A tryptophan, with its broad, flat indole ring, sat beside an isoleucine on one strand of the site on coenzyme PQQ synthesis protein D (PqqD) from Microbacterium, the target of this nanobody. Every structure and binding effect described here was computed, and none was measured.

Target sequence: MSGYRISPHTAWIEASEHDGPDHVVWAAHLGSGAQFEFTDTGWLIWMLLSDGIGDARALATELARIHAELGAEASRSPFDESTVSAFLADLLADGLVVIDV

Starting nanobody: QVQLVESGGALVQPGGSLRLSCAASGFTFRIFVDSWYRQAPGKEREWVAAIDVARGTISYEDSVKGRFTISRDDARNTVYLQMNSLKPEDTAVYYCARWVPEGRQLQLYWGQGTQVTVSS

Backbone model:
């Protein structure tokens, strides 16, 4: 498995573009009508997915880079590959992403 | 009061073409997604196509990709589904649906449906 991409069955927006809070994504599964909200770390992972970064290791690397830019120690990033993989697995189970082969 | 009304459903032969329309009225919110769904007899309603107005992107369910085209006419507040190379398995009631951000969540509105029958 090389990575994930946002499913064509998922519609989403950044909440701030519609008078909502910053660092929040509102998503909907077009087939079921289920609605989701992703905040903070989940928001950032989602935005990186939308930019085409769908491999868990690549996501974790990019999150560590962003974390370091904020002055934090990169080796102590809270966004390790296992955490990112678990989040992506949850998105897959909810039908919001698909495996990009 | 918001309303979506589909039209253009008909009986057509396999390989034929049909254009569905969805006239929208009464919406005052910014449109997020316009979409088409279908429901065949005895089956669950399934997504067919969407145009994401916010992102300017169009997506299709795999079985219709290359045969169906979704489009919008903003001036008429109308959504279209152009269906080419129709197959018997495309027989269904077709619904348009509109997602709008309303308050702190997405809201989904449905039309009443229009019947498409593909049969010799």
């Amino acid at each position: 498995m090389s990575g994930y991409r946002i499913s064509p069955h998922t519609a989403w927006i950044e909440a701030s573009e519609h008078d909502g809070p910053d660092h929040v994504v509102w998503a909907a599964h077009l087939g079921s009508g289920a609605q989701f909200e992703f905040t903070d770390t989940g928001w950032l992972i989602w935005m990186l997915l939308s930019d085409g970064i769908g491999d868990a290791r690549a996501l974790a690397t990019e999150l560590a880079r962003i974390h370091a830019e904020l002055g934090a120690e990169a080796s102590r990033s809270p966004f390790d590959e296992s955490t990112v993989s678990a989040f992506l697995a949850d998105l897959l189970a909810d039908g919001l992403v698909v495996i990009d082969v | 009061q918001v309303q979506l009304v589909e039209s253009g459903g008909a009986l057509v032969q396999p390989g034929g073409s049909l254009r569905l329309s969805c006239a929208a009225s009464g919406f005052t919110f910014r449109i997020f997604v316009d979409s088409w769904y279908r429901q065949a007899p005895g089956k669950e309603r399934e997504w067919v196509a969407a145009i994401d107005v916010a992102r300017g992107t169009i997506s299709y369910e795999d079985s219709v990709k290359g045969r169906f085209t979704i489009s919008r006419d903003d001036a008429r507040n109308t959504v279209y589904l152009q269906m080419n190379s129709l197959k018997p398995e495309d027989t269904a009631v077709y619904y348009c649906a509109r997602w709008v951000p309303e308050g702190r969540q997405l809201q989904l509105y449905w039309g009443q449906g229009t019947q498409v029958t593909v049969s010799s």

Numbering runs sequentially along each chain and follows no antibody scheme. At the start, that target tryptophan, Trp12, lay against the binder's Phe32 and Arg55, in the CDR1 and CDR2 loops. In CDR3, Trp99 covered target Ala28, Leu30 and Gly33, while Pro101 and Leu106 met at target Ile13. Framework residues Tyr37 and Trp47 both rested on target Leu30.

In trial 1, R55W/L106S gave a far weaker predicted hit than the starting design. Arg55 had leaned on target Trp12, and Leu106 on target Ile13, Trp26 and Ala27. A small, polar serine would probably cover that greasy patch poorly, but the variant had no reliable pose, and either mutation could have been responsible.

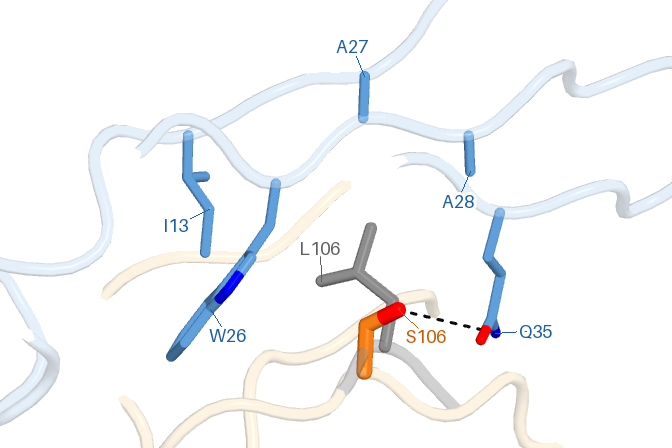
L106S is shown with the old side chain in gray, the new one in orange, and target Ile13, Trp26, Ala27, Ala28 and Gln35 in blue. In every panel, a dashed line is a polar contact in that particular model; the discussion ignores those that don't recur across predictions.

Following D52S/R55G in trial 2, the nanobody was predicted to bind more weakly. In CDR2, Asp52 had only grazed target Trp12, whereas Arg55 had lain against it. Glycine has no side chain to offer an indole ring, a plausible cost, although no dependable pose emerged.

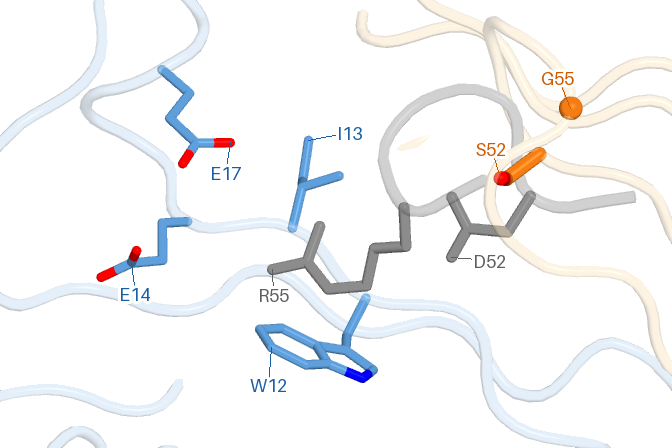
R55G and D52S appear near target Trp12, Ile13, Glu14 and Glu17, with the variant laid onto the earlier pose.

Trial 3, D52G/R104L, was computed to destabilize binding. Like Asp52, Arg104 in CDR3 had made only glancing contact, in its case with target Pro21, Trp26 and Glu37. The variant could not be placed with confidence, and such faint contacts explained little.

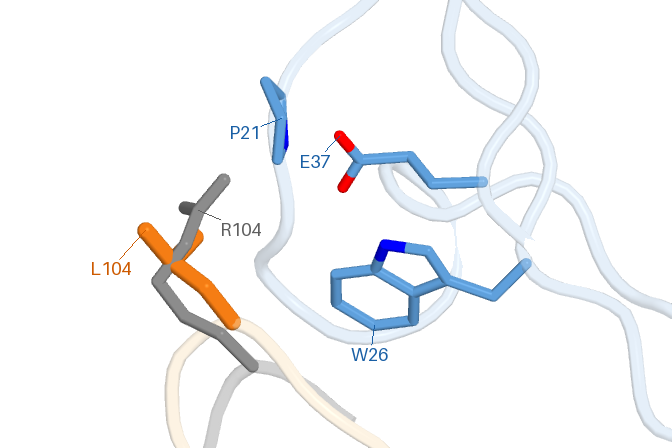
R104L is shown near target Pro21, Trp26 and Glu37.

Relative to the starting design, Q105R in trial 4 was expected to bind about the same. This CDR3 glutamine had brushed target Gln35, and arginine brushed both Gln35 and Trp26, apparently too lightly to matter. The starting design stayed in place.

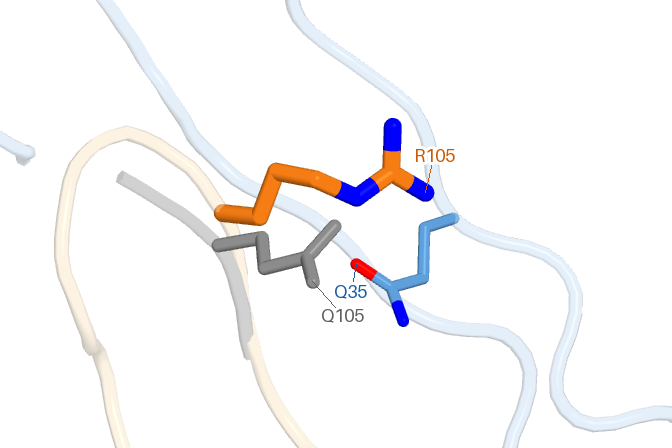
Q105R is shown beside target Gln35.

In trial 5, F29S/I31N made a stronger predicted hit and became the best design so far. Neither old CDR1 residue had touched the target steadily. Now Asn31 hydrogen-bonded to Glu17 and lay against His18, on the target's helix, and Ser29 skimmed His18. Small polar side chains plausibly suited this polar edge, though the two mutations were not separated. Elsewhere, binder Arg104 gained packing on target Trp26 and a salt bridge to Glu37, and binder Val33 replaced Phe32 against target Ala11. Phe32 also left target Trp12, and Arg30 left target His18.

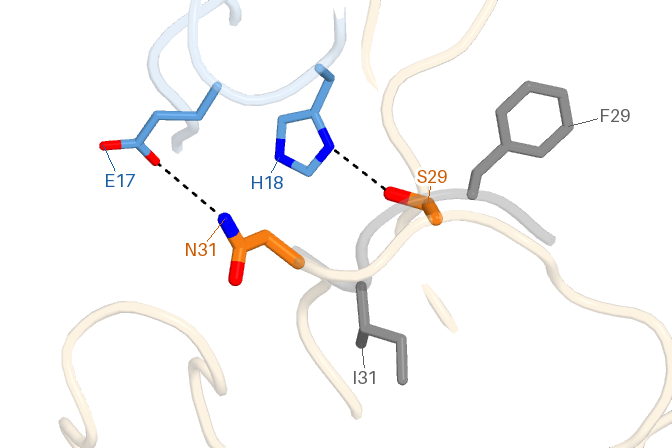
I31N and F29S appear near target Glu17 and His18, with the old binder laid onto the new pose.

Following N31P in trial 6, modelled binding was weaker than for the best design so far. Proline, which cannot donate a hydrogen bond, kept neither of Asn31's contacts with target Glu17 and His18. Binder Phe32 returned to the target strand, while Val33, Arg104 and Gln105 lost packing, suggesting that Asn31 had helped seat the wider interface.

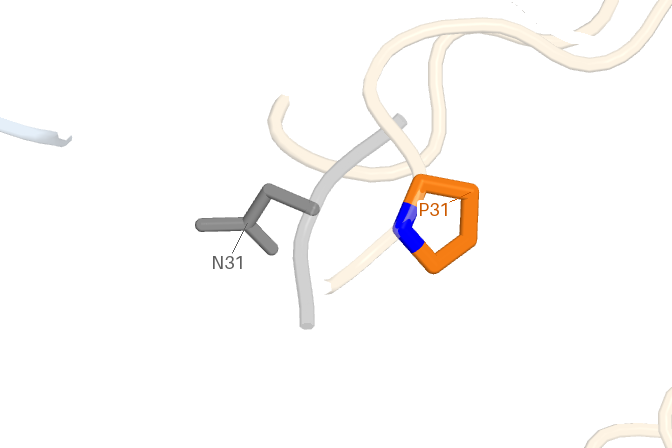
N31P is shown with the old binder laid onto the new pose and no target residue close enough to draw.

Trial 7, P101Y, was predicted to be strongly destabilizing. Pro101 had nestled among target Ile13, His18 and Trp26, and with tyrosine no convincing pose remained. This single mutation suggested that proline's compact ring, its restraint on the CDR3 backbone, or both were important.

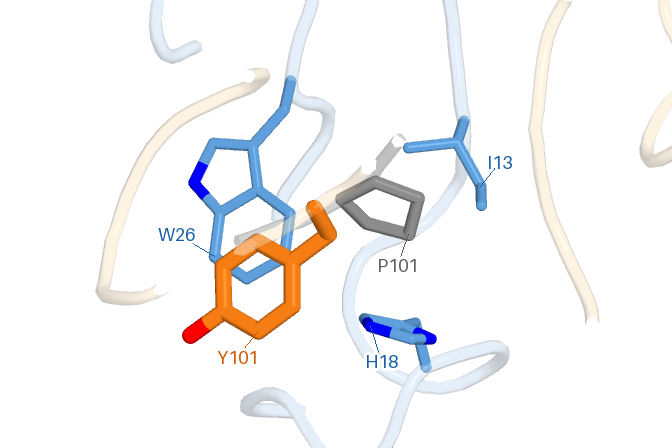
P101Y is shown among target Ile13, His18 and Trp26.

Relative to the best design so far, W99I/R104Y/Q105Y in trial 8 was expected to bind far worse. These CDR3 mutations shrank the side chain over target Ala28 and Leu30, removed the charge paired with target Glu37, and replaced the glutamine against target Gln35. Any of them might have contributed, and the new pose was uncertain.

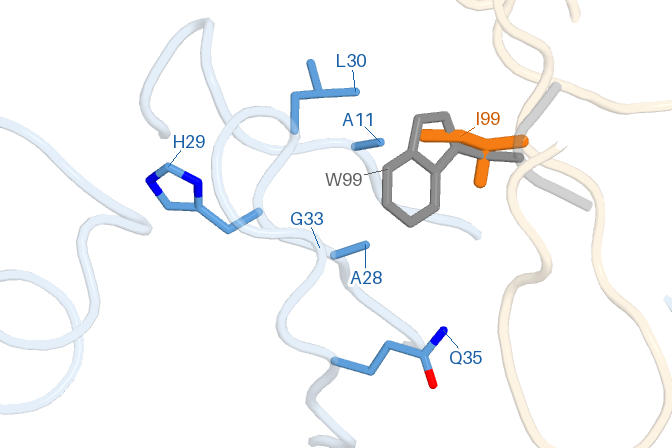
W99I is shown near target Ala11, Ala28, Leu30 and Gly33.

In trial 9, N31F/D52W/S59R gave a far weaker predicted hit. Asn31 had hydrogen-bonded to target Glu17, and Ser59 in CDR2 to the backbone of target Pro8, while Asp52 had skirted target Trp12. Much larger side chains may have broken those bonds or crowded the interface, but there was no reliable pose to inspect.

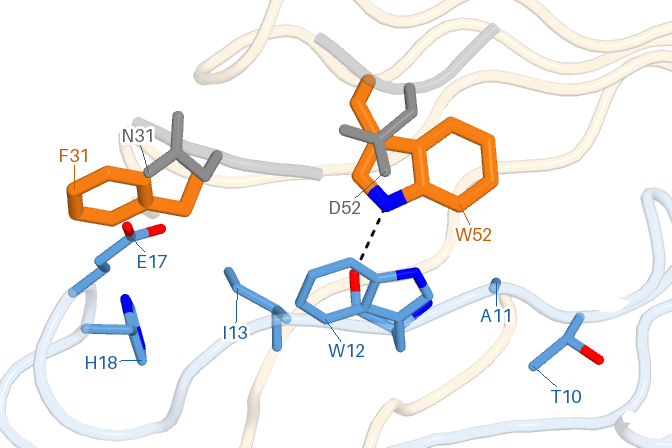
N31F and D52W are shown near target Trp12, Ile13, Glu17 and His18.

Following F32Y/R55G in trial 10, computed binding was much weaker. Phe32 had been only grazing target Ile13, but Arg55 had both covered target Trp12 and hydrogen-bonded to its backbone. As in trial 2, a variant carrying Gly55 could not be placed securely, which pointed to the arginine without isolating it.

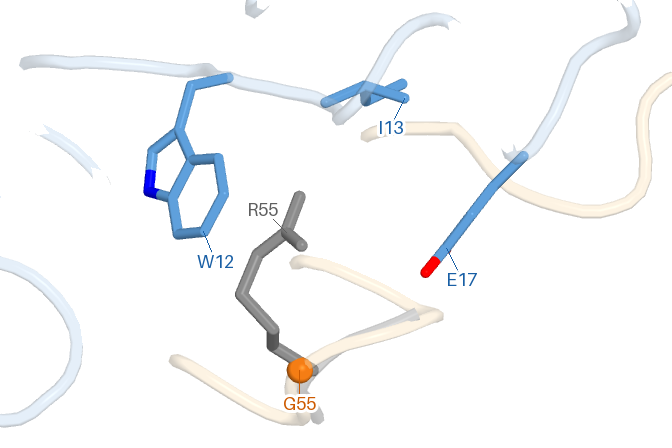
R55G is shown near target Trp12, Ile13 and Glu17.

Trial 11, S29N/P101F/L106F, was modelled as destabilizing. Asn29 lost serine's faint touch on target His18. Phe101 kept proline's partners, Phe106 exchanged target Trp26 for Trp12, and binder Val33 came off target Ala11. Aromatic rings could therefore be accommodated here, but perhaps fitted less well.

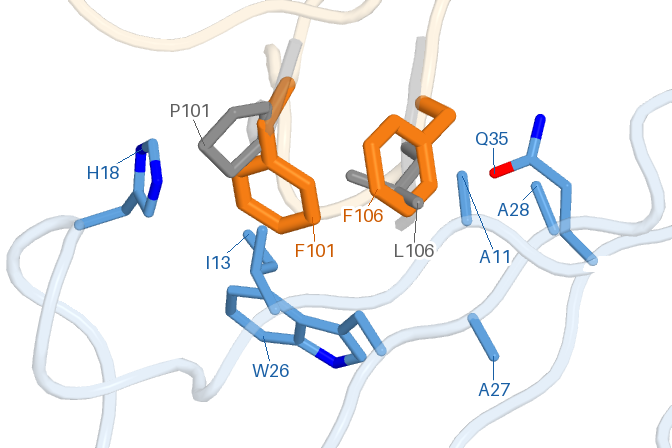
L106F and P101F are shown among target Ala11, Ile13, His18 and Trp26.

Relative to the best design so far, A54V in trial 12 was predicted to bind better, and it was carried forward. In CDR2, Ala54 had scarcely reached target Glu17, whereas valine settled against target Ile13. The added hydrophobic contact probably outweighed the loss of Asn31's packing on target His18.

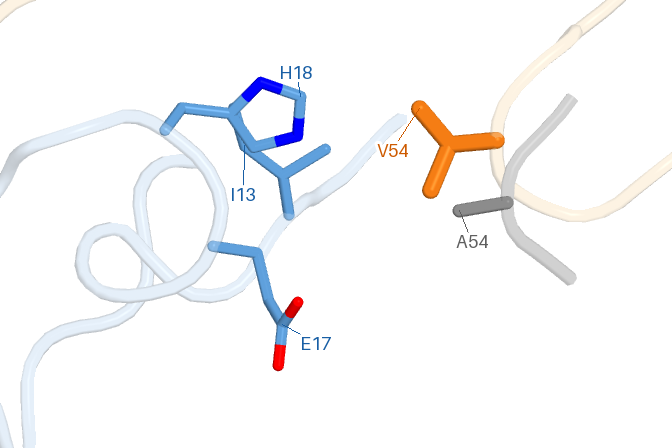
A54V is shown near target Ile13, Glu17 and His18.

In trial 13, V53A/G103N/L108V produced a stronger predicted hit and was also kept. Position 53 in CDR2 and positions 103 and 108 in CDR3 had no steady target contact before or after. The hydrogen bond from binder Asn31 to target Glu17, first seen in trial 5, registered anew. An indirect effect on loop shape was possible, but the contacts did not show which mutation helped or how.

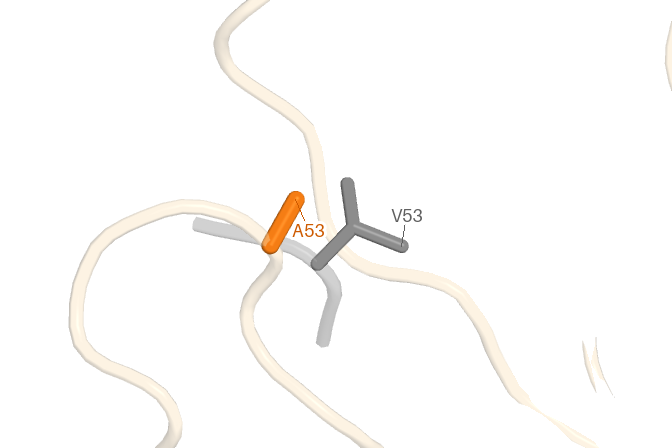
V53A is shown with no target residue close enough to draw.

Following S29F/N31I in trial 14, the nanobody was expected to bind more weakly than the best design so far. Restoring the original CDR1 residues removed the hydrogen bonds from Ser29 to target His18 and from Asn31 to target Glu17. Ile31 still lay against target Ile13 and Glu17, but Phe29 found no steady partner, and Leu106 slipped off target Trp26. This reversal supported the idea that the helix favored polar partners.

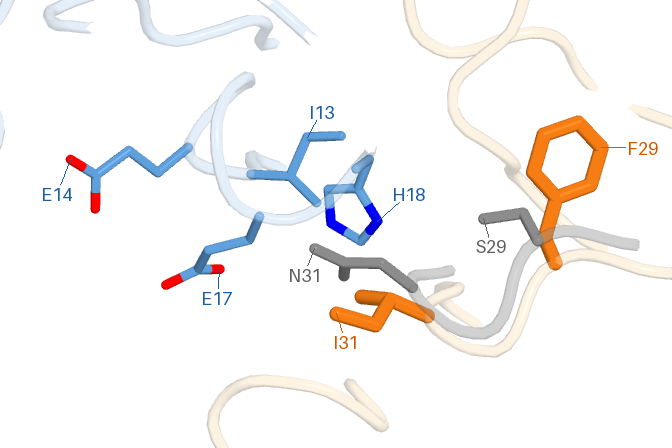
N31I and S29F are shown near target Ile13, Glu14, Glu17 and His18.

Trial 15, R30S/Q105R, was computed to be roughly neutral and was not kept. Position 30 in CDR1 had no steady target contact with either side chain, and Arg105 rested on target Gln35 as glutamine had, echoing the tolerance seen in trial 4.

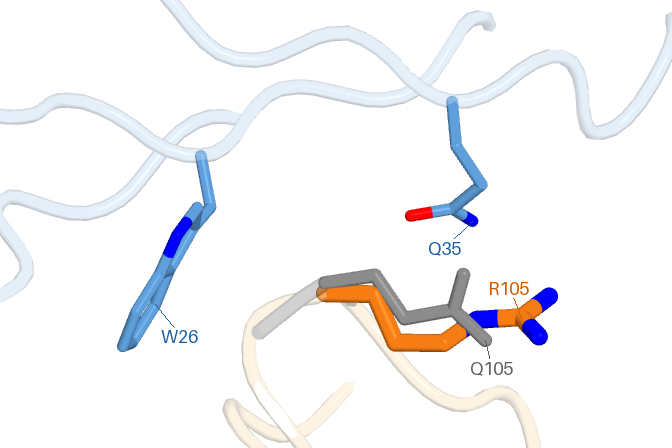
Q105R is shown beside target Trp26 and Gln35.

Relative to the best design so far, N31H/A50L/L106K in trial 16 was predicted to bind far worse. Leu106 had filled a patch formed by target Ala11, Ile13, Trp26, Ala27 and Ala28, where burying lysine's charge would likely be costly. However, Asn31, the partner of target Glu17, also changed, as did Ala50 in CDR2, at the fringe of target Leu30. No trustworthy pose remained to help distinguish these effects.

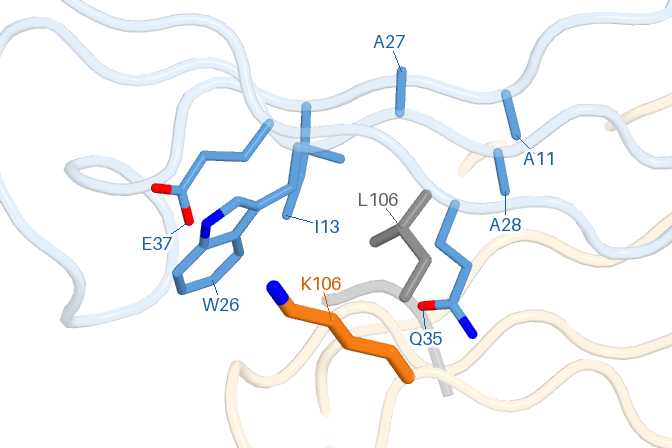
L106K is shown among target Ala11, Ile13, Trp26, Ala27 and Ala28.

In trial 17, W99Y/P101G/R104L gave a weaker predicted hit. Tyr99 kept target Ala28 and Leu30 and traded Gly33 for Ala11. Gly101 retained a backbone hydrogen bond to target His18 but none of proline's packing, and Leu104 held target Trp26 without the salt bridge to Glu37. Binder Gln105 also left target Gln35. A new backbone hydrogen bond from Asn31 to target His18 apparently did not make up for these losses.

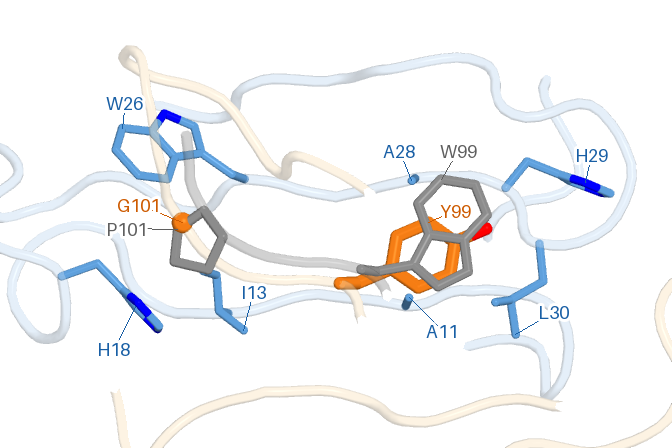
W99Y and P101G are shown near target Ile13, His18, Trp26, Ala28 and Leu30.

Following S59M/P101T in trial 18, modelled binding was much weaker. Methionine lacked the hydroxyl with which serine could bond to the backbone of target Pro8, and threonine lacked the ring that had sat among target Ile13, His18 and Trp26. Either loss could have mattered, and the pose was left unresolved.

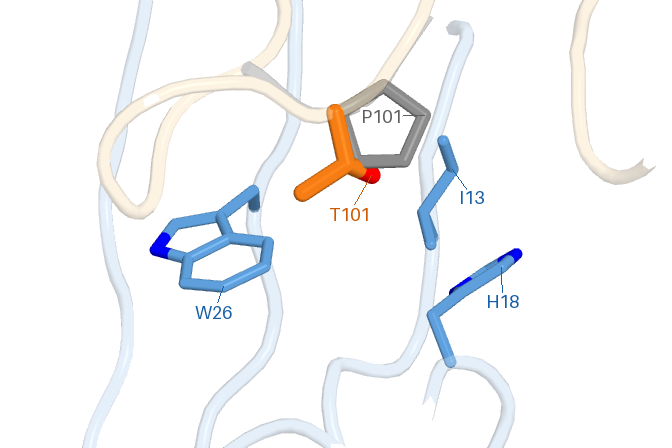
P101T is shown among target Ile13, His18 and Trp26.

The best design overall came from trial 13 and carried F29S/I31N/V53A/A54V/G103N/L108V. It was predicted to bind far better than the start, with moderate confidence in its modelled interface.

Final nanobody: QVQLVESGGALVQPGGSLRLSCAASGFTSRNFVDSWYRQAPGKEREWVAAIDAVRGTISYEDSVKGRFTISRDDARNTVYLQMNSLKPEDTAVYYCARWVPENRQLQVYWGQGTQVTVSS

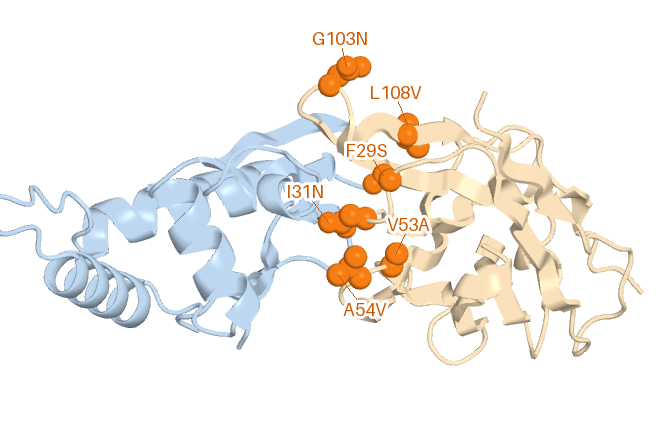
The final complex is shown with the target in pale blue, the binder in pale orange, and the side chains that differ from the start as orange spheres.

The predictions favored a binder with a closely fitted hydrophobic center and polar edges. In the center, Leu106 and Pro101 covered target Ile13 and Trp26, Val33 met target Ala11, and Trp99 joined the untested Tyr37 and Trp47 around target Leu30. Valine at binder position 54 helped, although its contact with target Ile13 was not among the final steady ones. At the edges, the favored partners were small hydrogen-bonding residues, Ser29, Asn31 and Ser59, for target His18, Glu17 and the Pro8 backbone, along with Arg55 for target Trp12 and Arg104 for target Trp26 and Glu37. Binder positions 30 and 105 tolerated the mutations tried.

The clearest things to avoid were proline at binder position 31 and tyrosine at 101, each tested alone. On the less direct evidence of combined mutations, the predictions also disfavored polar or charged residues at 106, glycine at 55, hydrophobic residues at 29 and 31, larger side chains at 59, smaller ones at 99, and loss of the positive charge at 104.